Reading Mutations in an Antibody Fv Against Ribosomal Protein bS16

The target, small ribosomal subunit protein bS16 from Candidatus Acetothermia bacterium: MAAKIRLKKVGRKGQASYRVVVLDGRKPRDAKVVDDLGFYDPKTDPATYEVKNDAALKWLMDGAKATSAVRDILSRAGVMAAWDAAKREQVASKGK

The starting Fv: VH: QVQLVQSEAEVKKPGSSVKVSCKASGGSFLYLMISWVRQAPGQGLEWMGGIIPVANLTNYAQKFQGRVTITADKSTSTAYMELSSLRSEDTAVYYCARGNELSVSSGGNVFAYWGQGTLVTVSS VL: DIQMTQSPSSLSASVGDRVTITCRASQSIWSSRNWYQQKPGKAPKLLIYAASRLDSGVPSRFSGSGSGTDFTLTISSLQPEDFATYYCQQGTWDSATFGQGTKVEIK

The site spans a loop and strand from Asp45 to Lys52, a helix bearing Asn53, Asp54, Leu57 and Lys58, and an alanine-rich, mostly helical stretch from Ser75 to Glu89. Binder residues are labelled VH or VL and numbered sequentially along each chain; unlabelled residues belong to the target. All structures and binding effects here are computational predictions, with no experimental measurements behind them. Each mutant is built on and compared with the template, the best design so far.

For binding to the target, is VH Val104Trp a predicted upgrade or downgrade?

Result: An upgrade, and it becomes the template. The valine in CDR-H3 has no steady contact, and the tryptophan only grazes Val51, so direct contact hardly explains the gain. The benefit may come from a shifted fit: VL Ser28 gains a hydrogen bond to Asp45, while VL Trp30 leaves Pro46 and meets Tyr40 and Ile73.

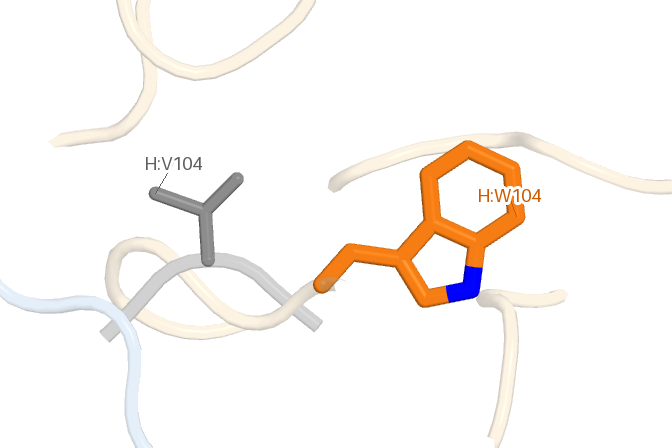
VH Val104Trp, with the old binder laid onto the new pose, the old side chain gray and the new one orange; target residues, blue in close-ups, are too distant to be drawn here. Only one of the repeated predictions is pictured each time, with dashes for its possible hydrogen bonds; the text goes by what most predictions agree on, which may be fewer bonds.

Suppose you need a binder at least as good as the template. Is VH Gly108Glu predicted to clear that bar?

Result: No, it falls short. Glycine in this CDR-H3 position only brushes Asn53, whereas glutamate lies against it and forms a hydrogen bond. However, VL Ser28 loses Asp45, VL Trp30 loses Ile73 and VL Arg33 loses Pro46. A new hydrogen bond need not pay for disturbances elsewhere.

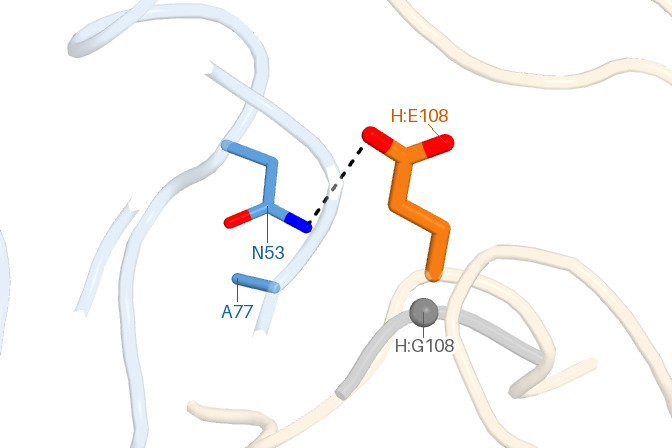
VH Gly108Glu with target Asn53 and Ala77.

True or false: VH Gly107Asp with VL Arg53Gly strengthens predicted binding.

Result: False; modelled binding gets weaker. The CDR-H3 aspartate rests against Tyr49, which glycine only skims, but removing the CDR-L2 arginine abolishes a salt bridge with Glu50. The VL contacts gained with VH Trp104 also disappear. The lost charge pair is a plausible cause, though neither mutation is tested alone.

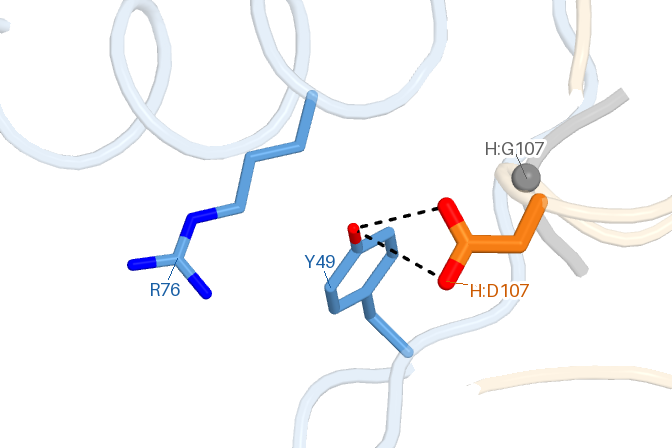
VH Gly107Asp with target Tyr49 and Arg76.

Is VH Tyr31Gln expected to make a weaker or stronger partner for the target?

Result: Much weaker, it appears. The CDR-H1 tyrosine lies across Asp54, Leu57 and Lys58, while glutamine keeps only Asp54. A broad ring can cover a leucine and the hydrocarbon stem of a lysine, which a flexible polar side chain probably does poorly.

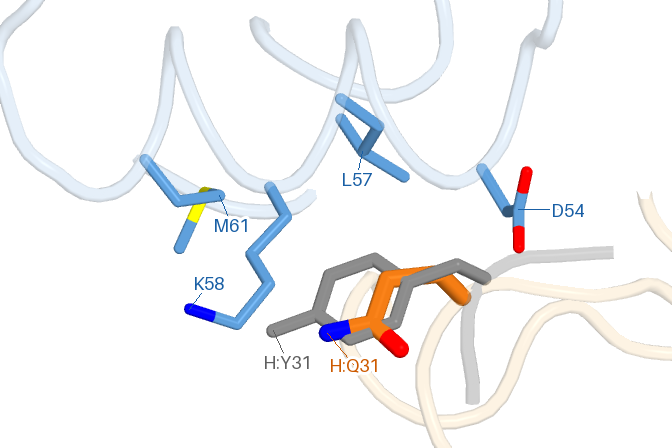
VH Tyr31Gln with target Asp54, Leu57, Lys58 and Met61.

Does VH Tyr31Ile with VH Trp104Ser compromise predicted binding?

Result: Yes, severely. Isoleucine touches Asn53, Asp54 and Leu57 but misses Lys58, and serine lacks even the tryptophan's light touch on Val51. VH Leu32 also loses Asp54, and VH Ala55 loses Ala85 and Ala86. Hydrophobicity alone may not replace the tyrosine's shape, but the loss of tryptophan could contribute too.

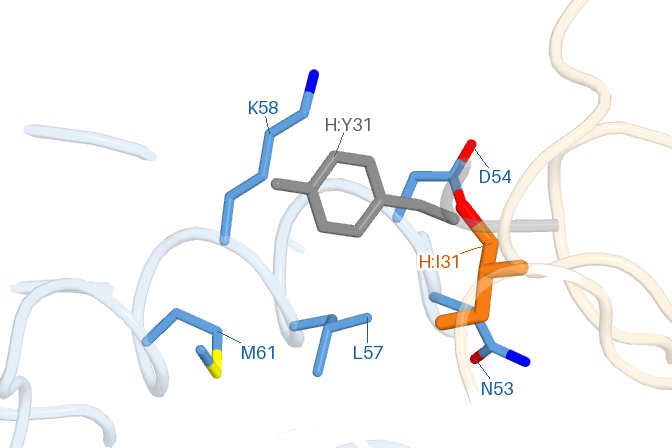
VH Tyr31Ile with target Asn53, Asp54, Leu57, Lys58 and Met61.

Is VH Leu57Asp with VL Ser31Met a predicted upgrade or downgrade?

Result: A large downgrade. In the template, the CDR-H2 leucine sits on Ala81 and Ala82, and the CDR-L1 serine just reaches Pro46. The mutant cannot be placed reliably on the target, so its contacts are unknown. Alanines offer a carboxylate no compensation for shedding water, which makes the aspartate a suspect, although the bulkier methionine may also matter.

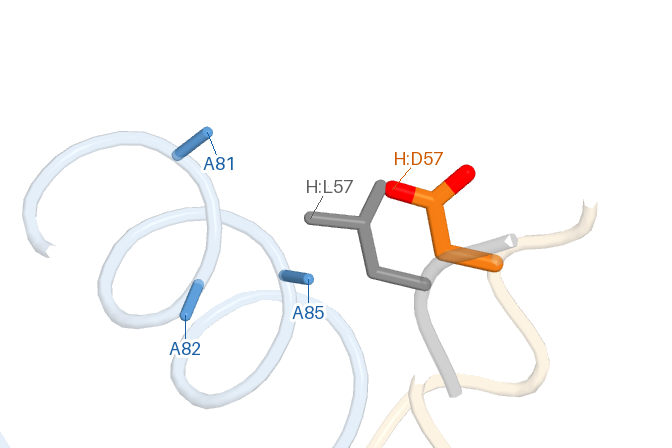
VH Leu57Asp with target Ala81, Ala82 and Ala85.

Is the mutant combining VH Ala55Gly, Leu57Ile and Leu102Asn expected to at least match the template?

Result: No, it falls short. Isoleucine keeps Ala81 and Ala82 and adds Ala85. Glycine gives up the alanine's close fit against Ala82, Ala85 and Ala86, leaving faint contact with Ala85 and Glu89. Asparagine loses the leucine's marginal contact with Lys52, and VH Tyr31 slips off Lys58. The cost cannot be assigned to any one mutation.

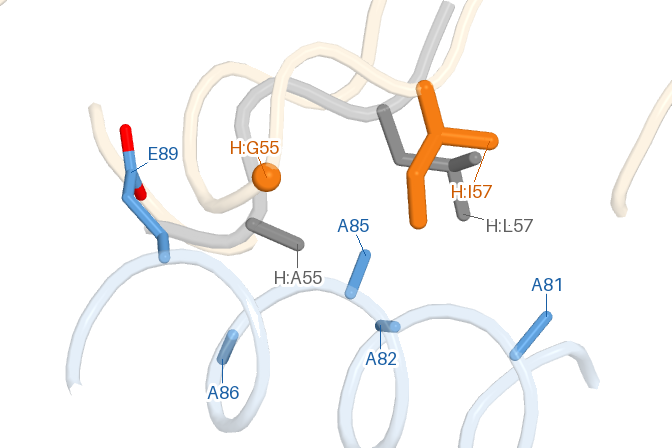
VH Leu57Ile and Ala55Gly with target Ala81, Ala82, Ala85, Ala86 and Glu89.

True or false: VH Val54Trp with VH Ser105Asn improves modelled binding.

Result: False; it is predicted to weaken. Tryptophan in CDR-H2 covers Leu57, Met61, Ala82 and Ala86, where valine makes only glancing contacts. Asparagine retains the serine's main-chain hydrogen bond with Val51, while its side chain bonds to the backbone of Asn53 instead of Val51. Yet VH Leu32 loses Asp54, and VH Ala55 loses Ala85 and Ala86, so the added bulk may be displacing neighbours.

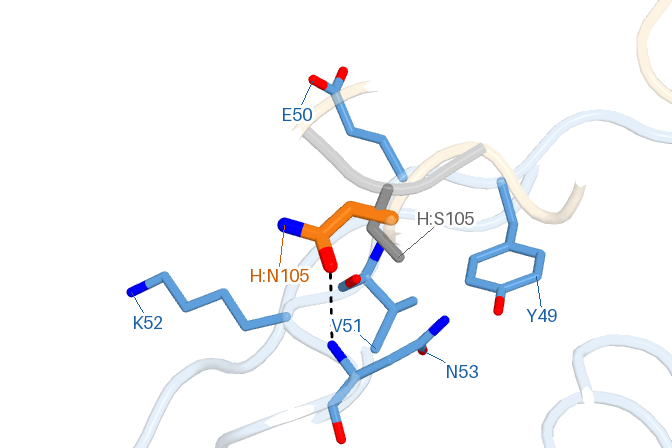
VH Ser105Asn with target Tyr49, Glu50, Val51, Lys52 and Asn53.

Does VH Tyr31Phe with VH Gly107Lys make a weaker or stronger predicted partner?

Result: Weaker, it appears. Phenylalanine holds Leu57 and Lys58 and reaches Met61, but loses Asp54, suggesting that the hydroxyl helps position the ring. Lysine lies against Glu50 without forming a salt bridge. VH Ser106 gains hydrogen bonds to Val51, while VL Ser28 loses Asp45 and VL Trp30 loses Tyr40 and Ala47. Either mutation could be responsible.

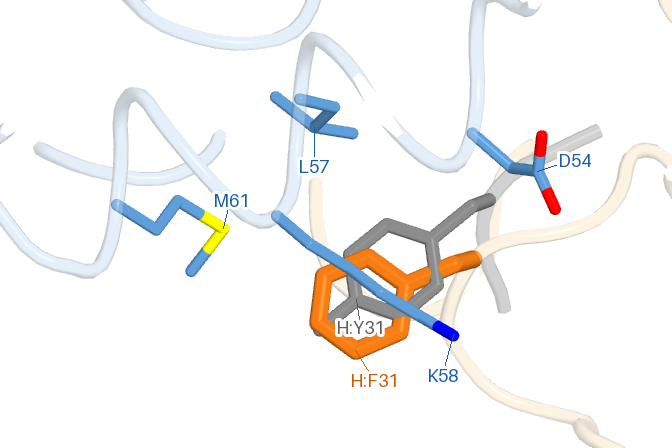
VH Tyr31Phe with target Asp54, Leu57, Lys58 and Met61.

Is binding expected to suffer from VH Asn56Val with VH Gly108Ser?

Result: Yes, predicted binding is compromised. Valine lies against Glu89 as the CDR-H2 asparagine does, and serine, like glycine, just brushes Asn53. These contacts do not explain the decline. Asparagine and glycine tolerate backbone angles that valine and serine disfavor, so loop strain is one possibility.

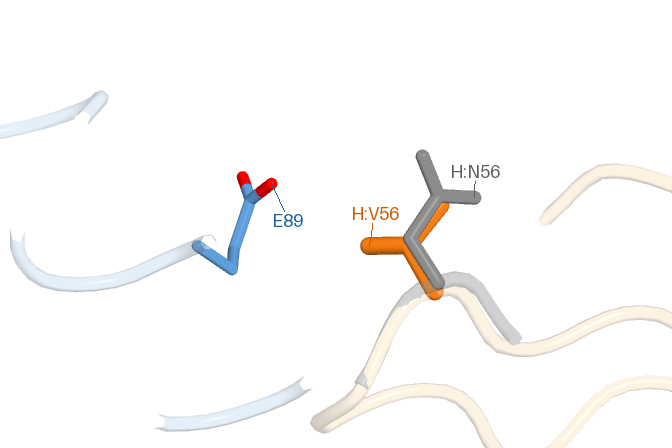
VH Asn56Val with target Glu89.

Is the combination of VH Tyr31Phe, Leu57Glu and Gly107Glu an upgrade or a downgrade in predicted binding?

Result: A large downgrade. No dependable binding arrangement emerges to compare with the template's. Since VH Phe31 still allows a defined complex in an earlier mutant, suspicion falls more on the glutamates. As with VH Leu57Asp, a charge replaces the leucine that faces Ala81 and Ala82, though again in company with other changes.

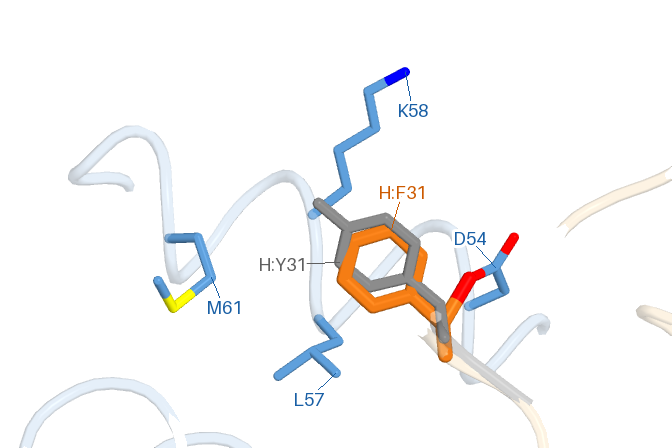
VH Tyr31Phe with target Asp54, Leu57, Lys58 and Met61.

Does VH Leu32Phe with VH Gly107Ser bind at least as well as the template in the model?

Result: No, it falls short. The CDR-H1 phenylalanine meets Asp54 just as leucine does, and serine skims Asn53 and Ala77 in place of Tyr49 and Ala77. VH Trp104 gains Lys52, but VL Ser28 loses its hydrogen bond to Asp45. Such small changes leave the cause unclear.

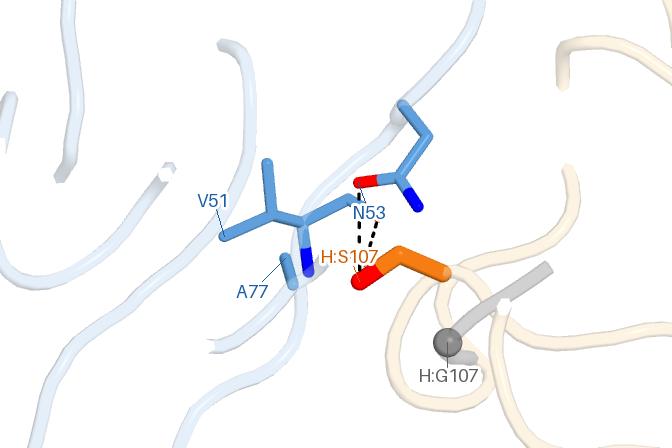
VH Gly107Ser, with the old binder laid onto the new pose, and target Val51, Asn53 and Ala77.

True or false: VH Leu102Ser with VH Gly108Phe strengthens predicted binding.

Result: True, modelled binding improves, and both mutations join the template. Position 102 trades a faint touch on Lys52 for a main-chain hydrogen bond to Asp54. Phenylalanine extends over Asn53, Gly78 and Ala82, where small target residues plausibly leave room for a flat ring. VH Trp104 now lies against Leu37, Gly38 and Lys52. Together these gains seem to outweigh the loss of VL contacts with Asp45 and Pro46.

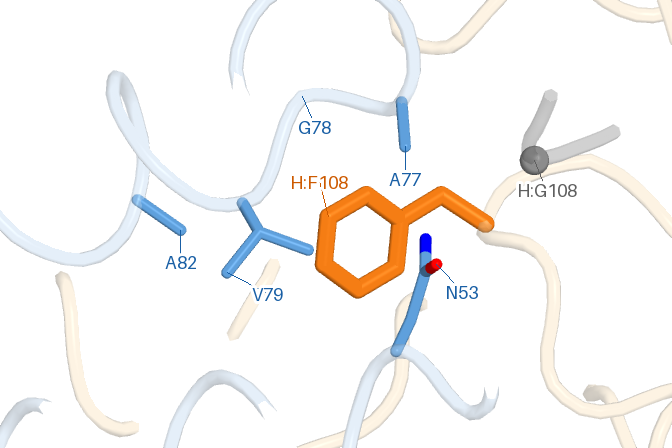
VH Gly108Phe with target Asn53, Ala77, Gly78, Val79 and Ala82.

Is the mutant with VH Ser103Ile, Trp104Leu and Phe108Leu a weaker or stronger partner in the model?

Result: Much weaker, it appears. Leucine at 108 makes no steady contact, vacating the surface that phenylalanine covers. Leucine at 104 keeps Glu50 and Lys52 and adds a main-chain bond with Val51, but loses Leu37 and Gly38. Isoleucine, like serine, touches the target only lightly, and VH Ser102 loses its bond to Asp54. The missing ring at 108 is a likely contributor, though it is not isolated.

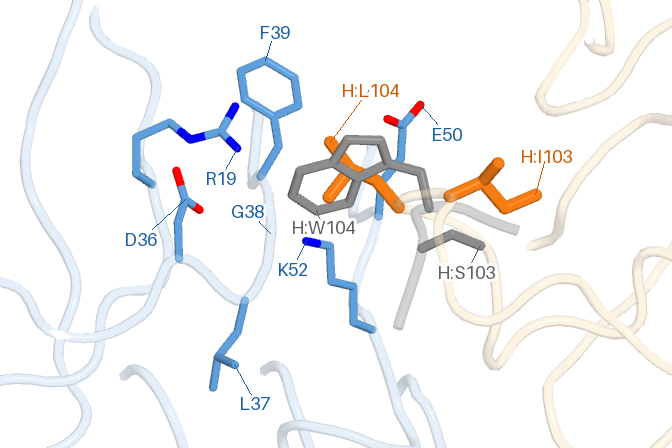
VH Trp104Leu and Ser103Ile with target Arg19, Asp36, Leu37, Gly38, Phe39, Glu50 and Lys52.

Do VH Ser103Glu, VH Ser106Leu and VL Arg53Asn together compromise predicted binding?

Result: Yes, they do. VH Ser106 hydrogen-bonds to Asp54 and the backbone of Asn53, which a leucine side chain cannot do. Asparagine, shorter than arginine and uncharged, loses the salt bridge with Glu50. The glutamate only grazes Lys52, so the lost polar links appear to go uncompensated.

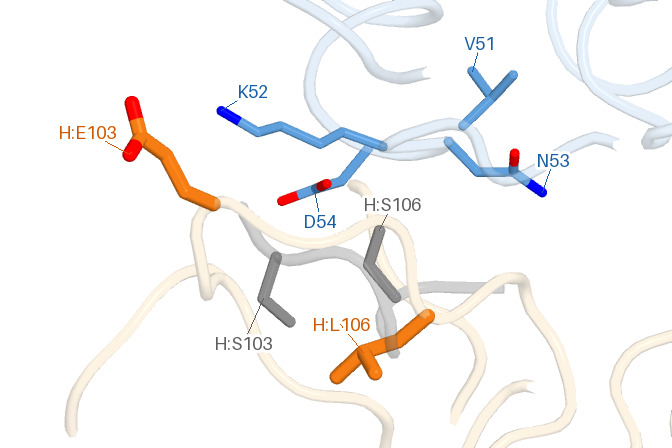
VH Ser106Leu and Ser103Glu with target Val51, Lys52, Asn53 and Asp54.

Is the combination of VH Ala55Gly, Asn56Gly and Trp104Pro a predicted upgrade or downgrade?

Result: An upgrade, and it becomes the template. VH Gly55 exchanges contact with Ala82, Ala85 and Ala86 for a main-chain hydrogen bond to Glu89, which VH Gly56 only brushes. VH Val54 settles against Leu57, while VH Leu57 loses Ala85. Proline keeps only Glu50 of the tryptophan's partners. The paired glycines may let CDR-H2 turn toward Glu89, and proline may stiffen CDR-H3, but their shares are unknown. VH Ala55Gly also appears in a weaker mutant, so context probably matters.

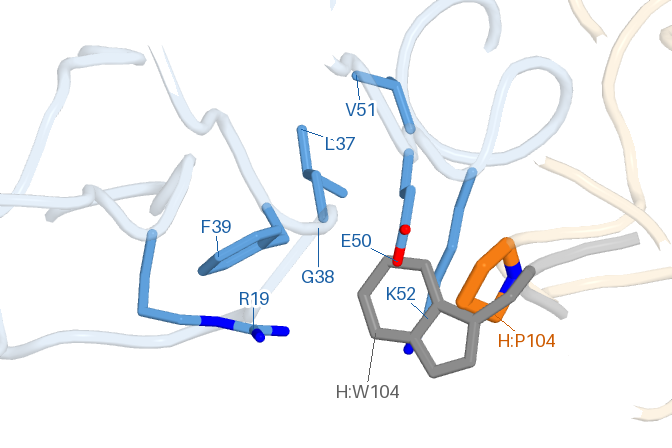
VH Trp104Pro with target Arg19, Leu37, Gly38, Phe39, Glu50, Val51 and Lys52.

This mutant is the best overall and is predicted to bind far better than the start, with a confidently modelled interface. It carries VH Ala55Gly, Asn56Gly, Leu102Ser, Val104Pro and Gly108Phe, with VL unchanged.

Its sequence: VH: QVQLVQSEAEVKKPGSSVKVSCKASGGSFLYLMISWVRQAPGQGLEWMGGIIPVGGLTNYAQKFQGRVTITADKSTSTAYMELSSLRSEDTAVYYCARGNESSPSSGFNVFAYWGQGTLVTVSS VL: DIQMTQSPSSLSASVGDRVTITCRASQSIWSSRNWYQQKPGKAPKLLIYAASRLDSGVPSRFSGSGSGTDFTLTISSLQPEDFATYYCQQGTWDSATFGQGTKVEIK

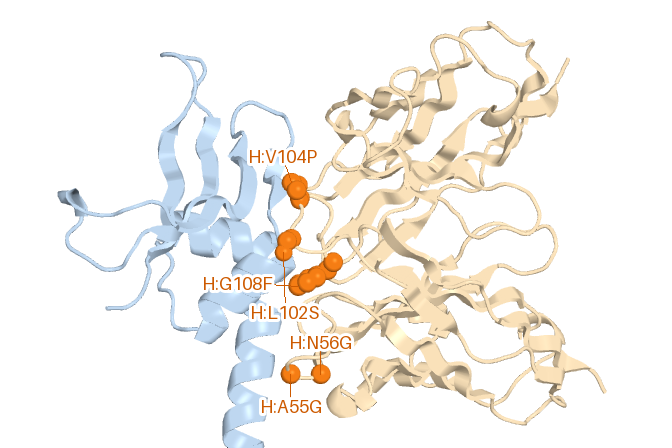
The whole final complex, with the target pale blue, the binder pale orange and side chains that differ from the start as orange spheres.

The predictions favor aromatic rings at two places: tyrosine at VH 31, across Asp54, Leu57 and Lys58, and phenylalanine at VH 108, over Asn53, Gly78, Val79 and Ala82. Uncharged hydrophobic side chains suit the alanine-rich stretch, as with VH Ile52, VH Leu57 and VL Trp93, while VL Trp30 covers Ala47, Tyr49 and Arg76.

The target's acidic residues are best met by polar partners: VL Arg53 for Glu50, the VH Ser106 hydroxyl and VH Ser102 main chain for Asp54, and the VH Gly55 main chain and framework VH Lys74 for Glu89. VH 104 accepts tryptophan or, alongside glycines at VH 55 and 56, proline.

The predictions argue against replacing VH Tyr31 and, less certainly because these changes come only in combination, against placing an acid at VH 57, replacing VH Gly107 or removing VL Arg53. They also caution against adding contacts that dislodge existing ones.